A minibinder against elongation factor 1-beta from Halobacteriales

A proline set in a strand presents its ring at the surface of elongation factor 1-beta from Halobacteriales. Around it lie valine and leucine side chains, and nearby a loop rich in acidic residues leads into a helix.

The target sequence is: MQAQRTPTVTATAEVEIRVPRDGDALERDAETVLERLDAVDRAEVDGLTGVTPTLNDLQVGANVRLTLRLDGAGDPAAATREALADGFGVREVSVVEVRDPA

The starting design, a helical minibinder of 73 residues, is: SEEEERIIQVILLMKRVAKSPKLVKFLIEYIEKVKKELNGEELKSFKENLKKRLEEIGENFSELEEIVFKILQ

Predicted structure:
């Protein structure tokens, strides 16, 4: 039956995340943090909006494009915000805009 | 201490910027923030101890050091 496909959501967001102190390409490190979230298949950083070091990590602000798999019915923007906001290492989520599914 | 923490944070940011020079604007912004938060006595101590710590590390940041200490003047 038709229930085997998980809907794919494409969204943009402004996020603030915690990234490891050591690394090479900061944009790629940020994408990796986001891609480790259960709902996120792919993350692309469009631009960094801030980088602030702390004792344990870097606080990185970024504009991101995301591909997500979301299980539930309902408002995909709200589901995206919740999936990101609950994510490990995600401090802030704002400006969530969902694009039409492919 | 707060001073030690600030020194560690500056050095870590300098290491990231050395690997990716396009990040220099974030270093500048962070150094300007630090300068704004410190009074004259604290700034003098911070500059002296940051310089000492950079010499101890032995890594060559020469262009980034010039940028940082010019801002901290």
């Amino acid at each position: 039956m038709q229930a085997q496909r998980t809907p794919t959501v494409t969204a943009t967001a402004e996020v603030e995340i915690r990234v490891p102190r050591d690394g090479d390409a900061l944009e790629r490190d940020a994408e990796t943090v986001l891609e480790r979230l259960d709902a996120v298949d792919r993350a692309e950083v469009d631009g960094l909006t801030g980088v602030t070091p702390t004792l344990n990590d870097l606080q990185v602000g970024a504009n991101v494009r995301l591909t997500l798999r979301l299980d539930g019915a309902g408002d995909p923007a709200a589901a995206t915000r919740e999936a990101l906001a609950d994510g490990f290492g995600v401090r802030e989520v704002s400006v969530v805009e969902v694009r039409d599914p492919a | 201490s707060e001073e030690e923490e600030r020194i560690i944070q500056v050095i870590l940011l300098m290491k990231r910027v050395a690997k990716s020079p396009k990040l220099v604007k974030f270093l500048i912004e962070y150094i300007e923030k630090v300068k704004k938060e410190l009074n004259g006595e604290e700034l003098k101590s911070f500059k002296e101890n940051l310089k000492k710590r950079l010499e101890e590390i032995g890594e060559n940041f020469s262009e980034l050091e010039e940028i940082v200490f010019k801002i901290l003047q």

Nothing here is measured in a laboratory: structures and outcomes alike are computed predictions. Each variant is made from the current lead, the best design so far, and compared with it.

At the start, the binder's first helix runs from the target's L55 and that proline, P53, to the loop spanning target P20 to D24. There binder R16 hydrogen-bonds to the backbone and forms a salt bridge with target D29. The binder's second helix lies against target L26, E27 and the strand from L48 to P53.

Scoring L13V suggests poorer binding to the target. Binder L13, in the first helix, rests against target P53, and with valine the binder has no reliably predicted position. Valine is shorter and branches next to the backbone, so it may fail to reach the proline ring.

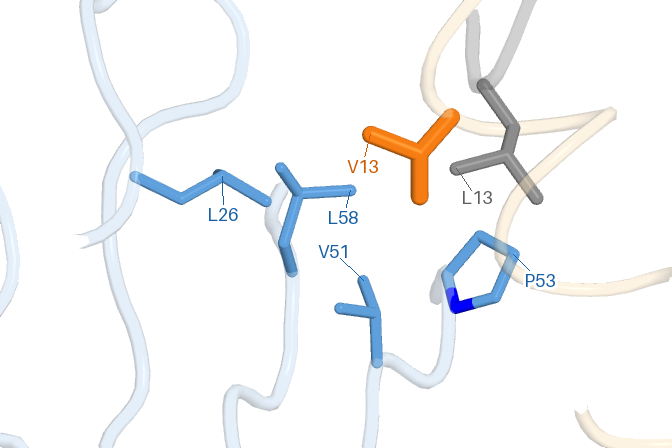
L13V is shown with the old side chain in gray, the new one in orange, and target L26, V51, P53 and L58 in blue. Only one of the repeated predictions is pictured each time, with dashes for its possible hydrogen bonds; the discussion ignores those that don't recur across predictions.

The mutation L13Y has the predicted effect of loosening the binder's hold. Tyrosine supplies more bulk than the leucine that meets target P53, but the modelled complex is again uncertain. A rigid aromatic ring may fit poorly in the space that leucine occupies.

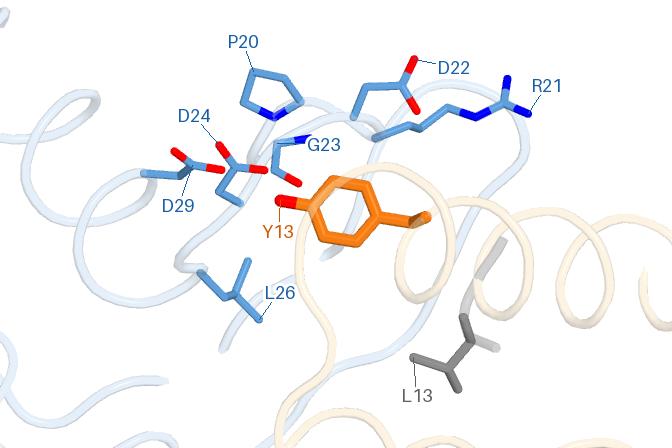
L13Y is overlaid on the lead's pose, near target P20 to D24, L26 and D29.

For the K36E variant, we would expect binding on par with the current lead's. This position in the binder's second helix makes no lasting contact with the target as either lysine or glutamate, which probably explains why reversing its charge matters so little. The lead keeps its lysine.

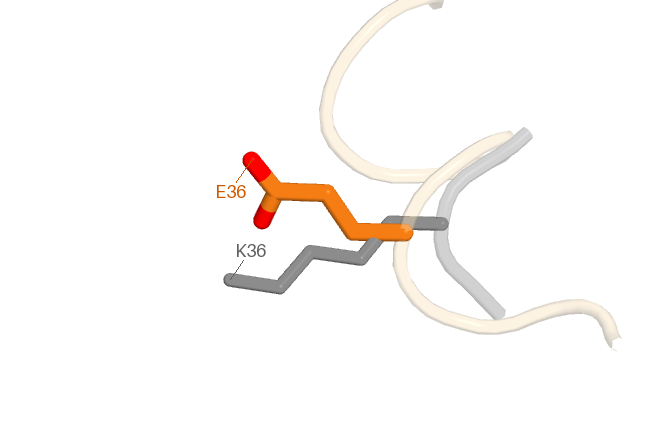
K36E is shown with no target residue close enough to draw.

Computed against the current lead, K19A is unfavorable for binding. Binder K19, at the end of the first helix, hydrogen-bonds to the backbone of target G23 and forms a salt bridge with target D24. Alanine can do neither, and the variant cannot be placed with confidence. The lysine plausibly ties this end of the helix to the acidic loop.

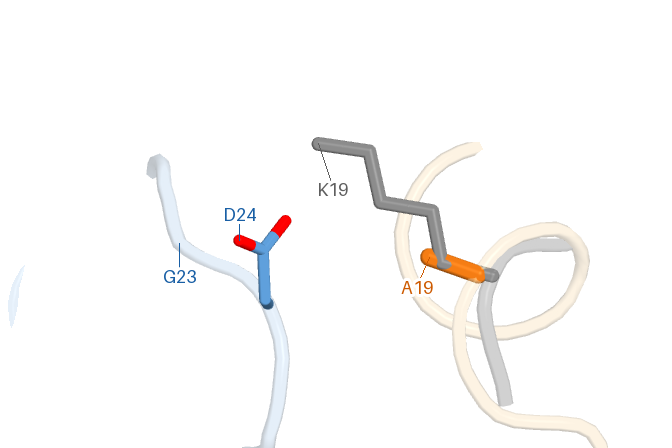
K19A is overlaid on the lead's pose, beside target G23 and D24.

There is reason to expect that F26L makes binding weaker. Binder F26, in the second helix, covers the target strand across L48, T49, G50 and V51, whereas the leucine variant has no dependable pose. Glycine leaves a strand's backbone exposed, and a flat ring probably covers such a surface better than a smaller, branched side chain.

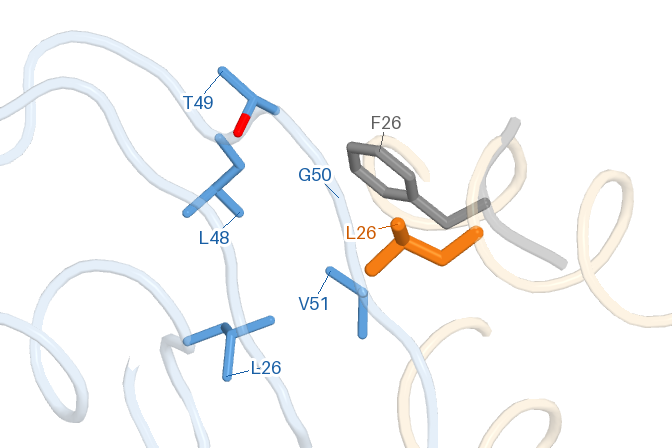
F26L is overlaid on the lead's pose, with target L26 and L48 to V51.

Evaluating L13Q suggests poorer predicted binding. Glutamine puts a polar amide where the binder's leucine touches target P53, and no clear binding arrangement emerges. A proline ring offers an amide no hydrogen bond, so there may be little to repay the cost of shedding water.

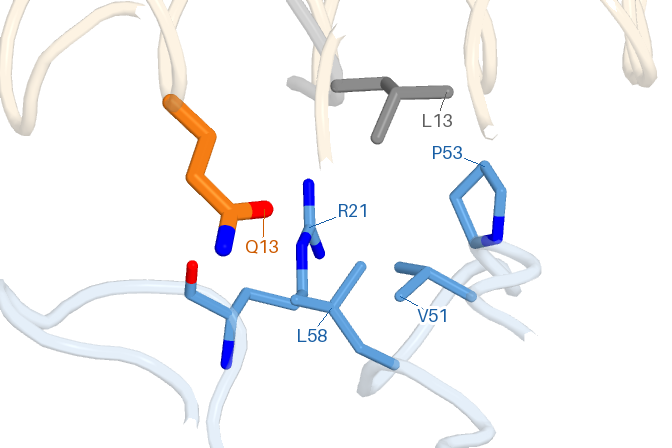
L13Q is overlaid on the lead's pose, among target R21, V51, P53 and L58.

With L13K, the modelled hold on the target is looser. A charged, flexible side chain replaces the leucine on target P53, and the binder's placement becomes unreliable. Taken with valine, tyrosine and glutamine, lysine suggests that this position depends on both the shape and the nonpolar character of leucine.

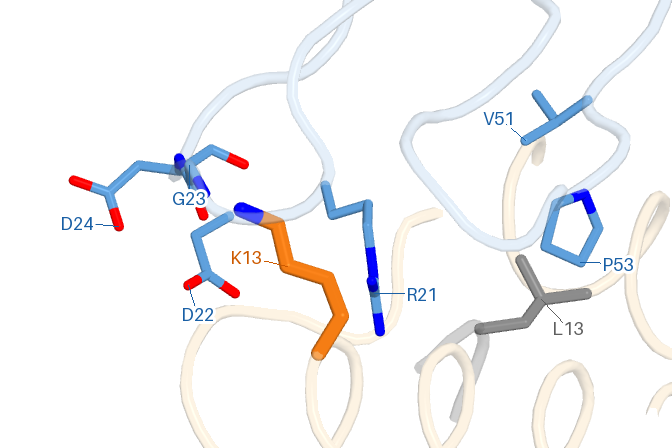
L13K is overlaid on the lead's pose, with target R21 to D24, V51 and P53.

For the S20E variant, we would expect binding far stronger than the current lead's. Binder S20, in the loop between the first two helices, has no steady contact with the target. Glutamate reaches target A25 and L26 and hydrogen-bonds to the backbone of L26. Backbone NH groups near the start of a helix often lack partners, so the carboxylate may act as a cap. Binder R16 also gains contact with target L26 while losing its hydrogen bond to target P20. This variant becomes the current lead.

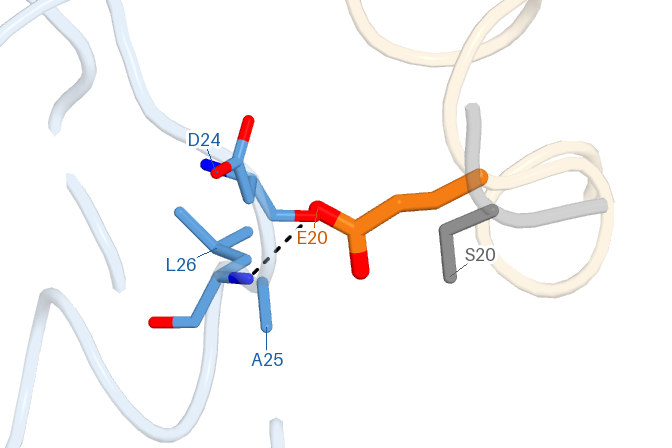
S20E is shown beside target D24, A25 and L26.

Computed against this lead, K19N is strongly unfavorable for binding. The lysine's hydrogen bond to target G23 and salt bridge with target D24 disappear, and asparagine finds no stable partner. Binder R16 loses contact with target L26, although binder L12 now meets target D57. As with alanine, the likely problem is a side chain lacking lysine's reach and positive charge.

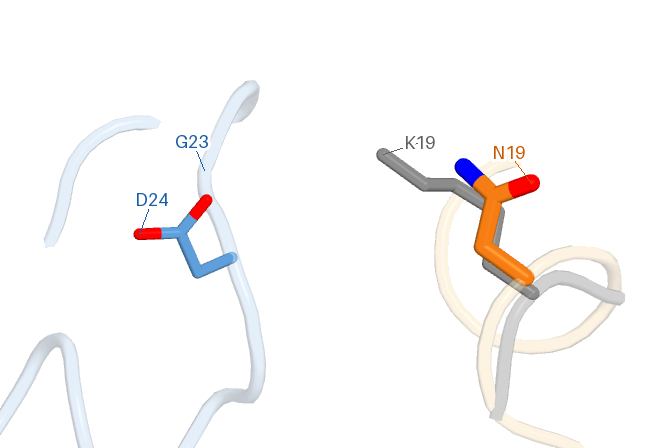
K19N is shown with target G23 and D24.

There is reason to expect that Q9F makes binding much weaker. In the current lead, Q9 of the binder's first helix lies along target P53, T54 and L55. With phenylalanine, the prediction settles on no trustworthy pose. Although this patch is largely nonpolar, a broad, stiff ring may be unable to follow its contour.

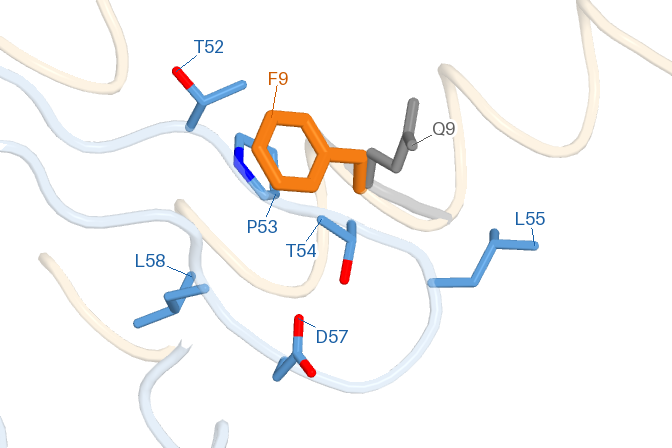
Q9F is overlaid on the lead's pose, near target T52 to L55, D57 and L58.

The prediction for Q9A suggests poorer binding to the target. Alanine still touches target P53 but gives up glutamine's contacts with T54 and L55, which suggests that length matters here. Meanwhile binder R16 regains its hydrogen bond to the backbone of target P20 and loses contact with target L26.

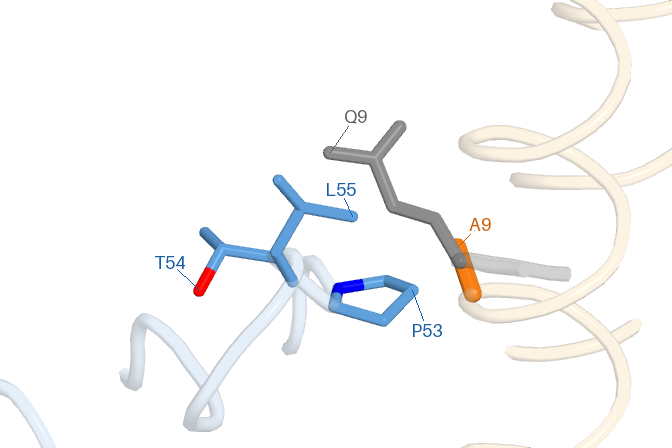
Q9A is shown with target P53, T54 and L55.

The mutation L23N leaves the binder with a looser predicted hold. Binder L23, in the second helix, sits against target L26, while asparagine only grazes target L26, E27 and L48. Losing a snug pairing of leucines is the likely cost. Elsewhere, binder Y30 loses contact with target T52 and binder E20 comes near the like charge of target E27, though binder R16 recovers its bond to target P20.

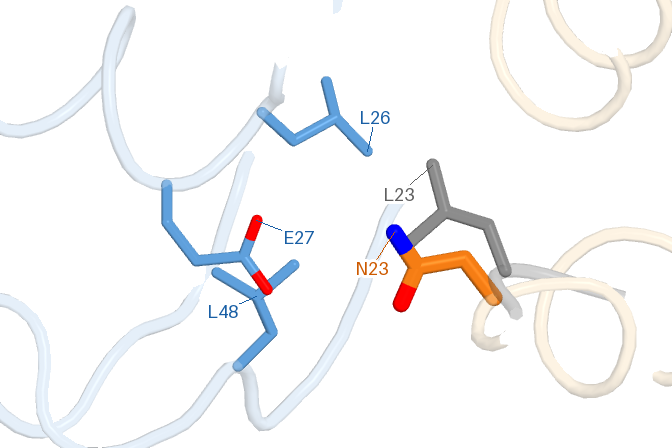
L23N is shown among target L26, E27 and L48.

For the Q9M variant, we would expect stronger binding than the current lead's. Methionine meets target P53, T54 and L55 just as glutamine does, so the contacts alone do not explain the gain. It plausibly offers a more hydrophobic surface while keeping the reach that alanine lacks and the flexibility that phenylalanine lacks. The current lead becomes S20E+Q9M.

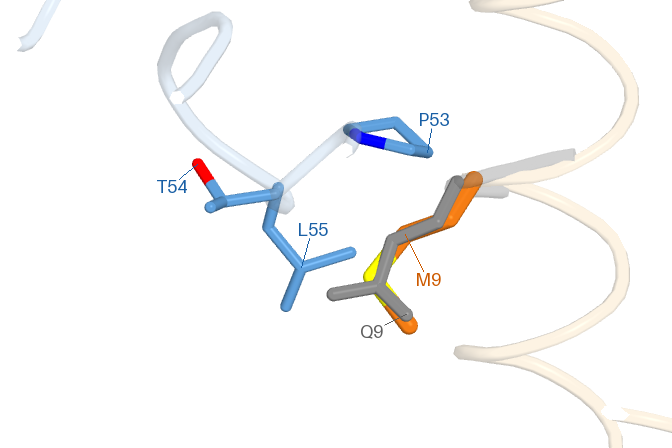
Q9M is shown alongside target P53, T54 and L55.

In the computed comparison with that lead, E20L is strongly negative for binding. Binder E20 by now lies against target D24, A25 and L26 and retains its hydrogen bond to the L26 backbone. Leucine's side chain cannot make that bond, and the variant's position on the target is unresolved. Since serine also does much less well, the site appears to favor a hydrogen-bond acceptor on a long side chain.

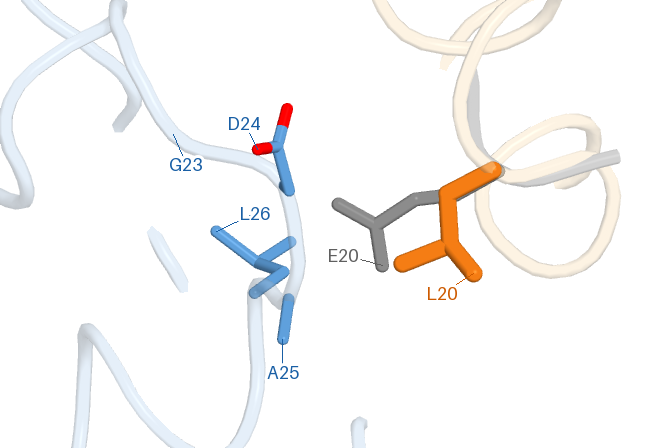
E20L is overlaid on the lead's pose, beside target G23 to L26.

There is reason to expect that K22H makes binding stronger. Binder K22, early in the second helix, forms a salt bridge with target E27 in the starting design but only brushes it in the current lead. Histidine both rests against that glutamate and hydrogen-bonds to it, and this closer fit may be worth more than a loose charge attraction. Binder R16 regains its bond to target P20, while binder E20 comes near the like charge of target E27. The current lead becomes S20E+Q9M+K22H.

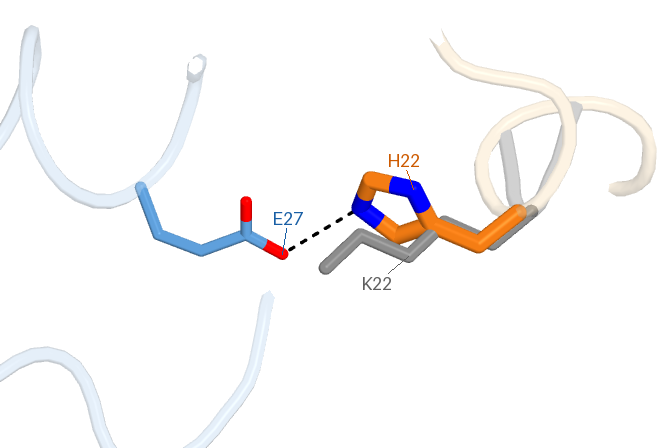
K22H is shown next to target E27.

Modelling L23I suggests poorer binding to the target. Isoleucine touches target L26 as leucine does, but binder R16 loses its hydrogen bond to target P20, and binder K19 and E20 no longer lie against target D24. Branching next to the backbone may shift how the binder sits on the target loop. Together with asparagine, this suggests that shape matters here as well as hydrophobicity.

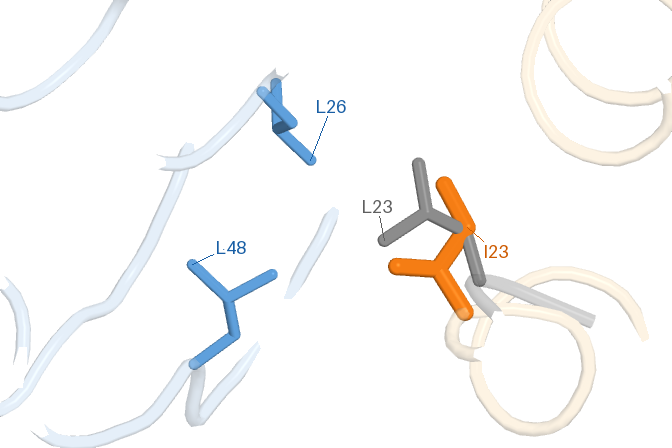
L23I is shown with target L26 and L48.

With F26Y, the predicted hold is neither tighter nor looser. The binder's ring stays on target L48, G50 and V51, loses contact with T49, and gains a hydrogen bond to the L48 backbone. That bond may simply offset the lost packing and the cost of taking a hydroxyl out of water. The lead keeps phenylalanine.

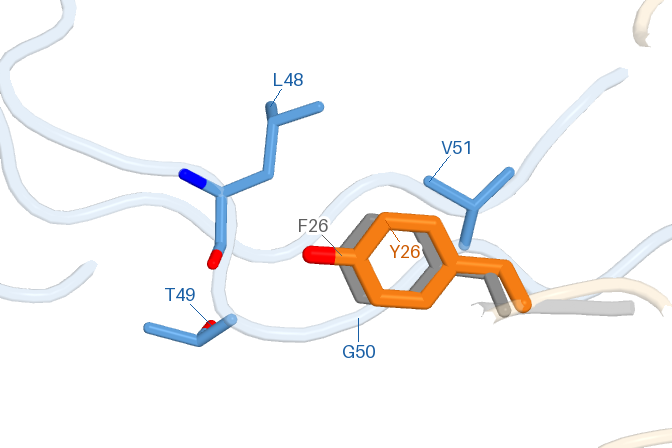
F26Y is shown against target L48, T49, G50 and V51.

For the E5L variant, we would expect weaker binding than the current lead's. Binder E5, near the start of the first helix, leans on target L55, whereas leucine scarcely reaches it. Binder I8 also loses contact with target L55, and binder K19 and E20 stop packing against target D24. Glutamate may suit this edge by laying its methylene groups on the target while its charge stays in water.

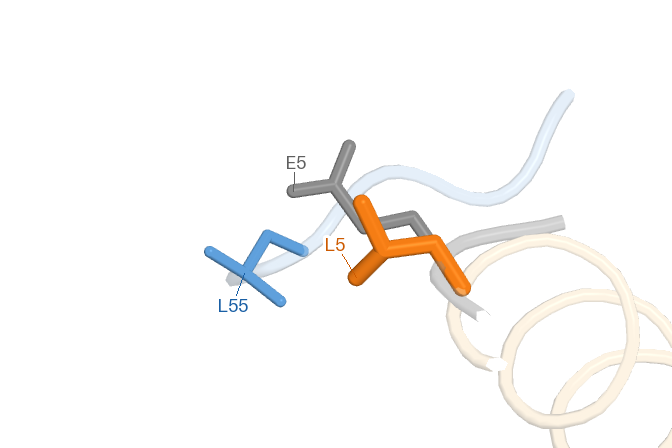
E5L is shown beside target L55.

The best design overall is S20E+Q9M+K22H, which is predicted to bind far better than the starting design and has a confidently modelled interface. Its sequence is: SEEEERIIMVILLMKRVAKEPHLVKFLIEYIEKVKKELNGEELKSFKENLKKRLEEIGENFSELEEIVFKILQ

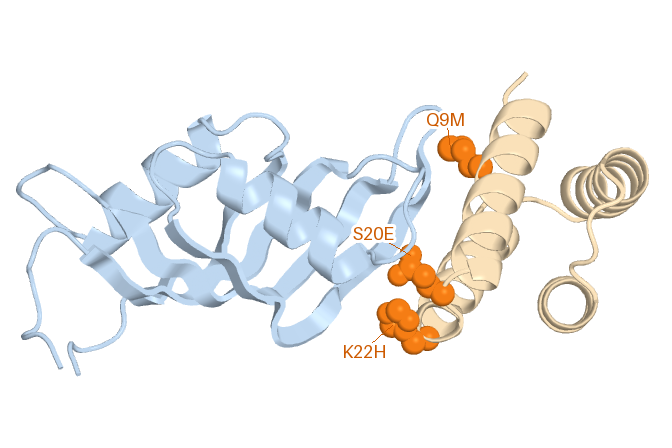
The final complex is shown with the target in pale blue, the binder in pale orange, and side chains that differ from the start as orange spheres.

Along the target's acidic loop and the helix that follows, the predictions favor polar side chains that reach specific partners. Binder E20, the source of the largest predicted gain, bonds to the backbone of target L26 even with acidic neighbors close by. Binder K19 reaches target G23 and D24, and binder H22 pairs with target E27. Binder R16 links the backbone of target P20 and R21 with target D29, though no variant tests it.

On the nonpolar surfaces, the predictions favor closely matched shapes. The binder does best with a flexible methionine at position 9 along target P53 to L55, leucine at 13 on target P53, leucine at 23 on target L26, and an aromatic ring at 26, either phenylalanine or tyrosine, over the strand around target G50.

In the binder, they disfavor short, neutral residues at 19, alanine or phenylalanine at 9, leucine at 26, and polar or beta-branched replacements at 13 and 23. They also disfavor leucine in place of glutamate at 5 or 20, so added hydrophobicity appears to help only where the side chain fits and sacrifices no useful polar contact.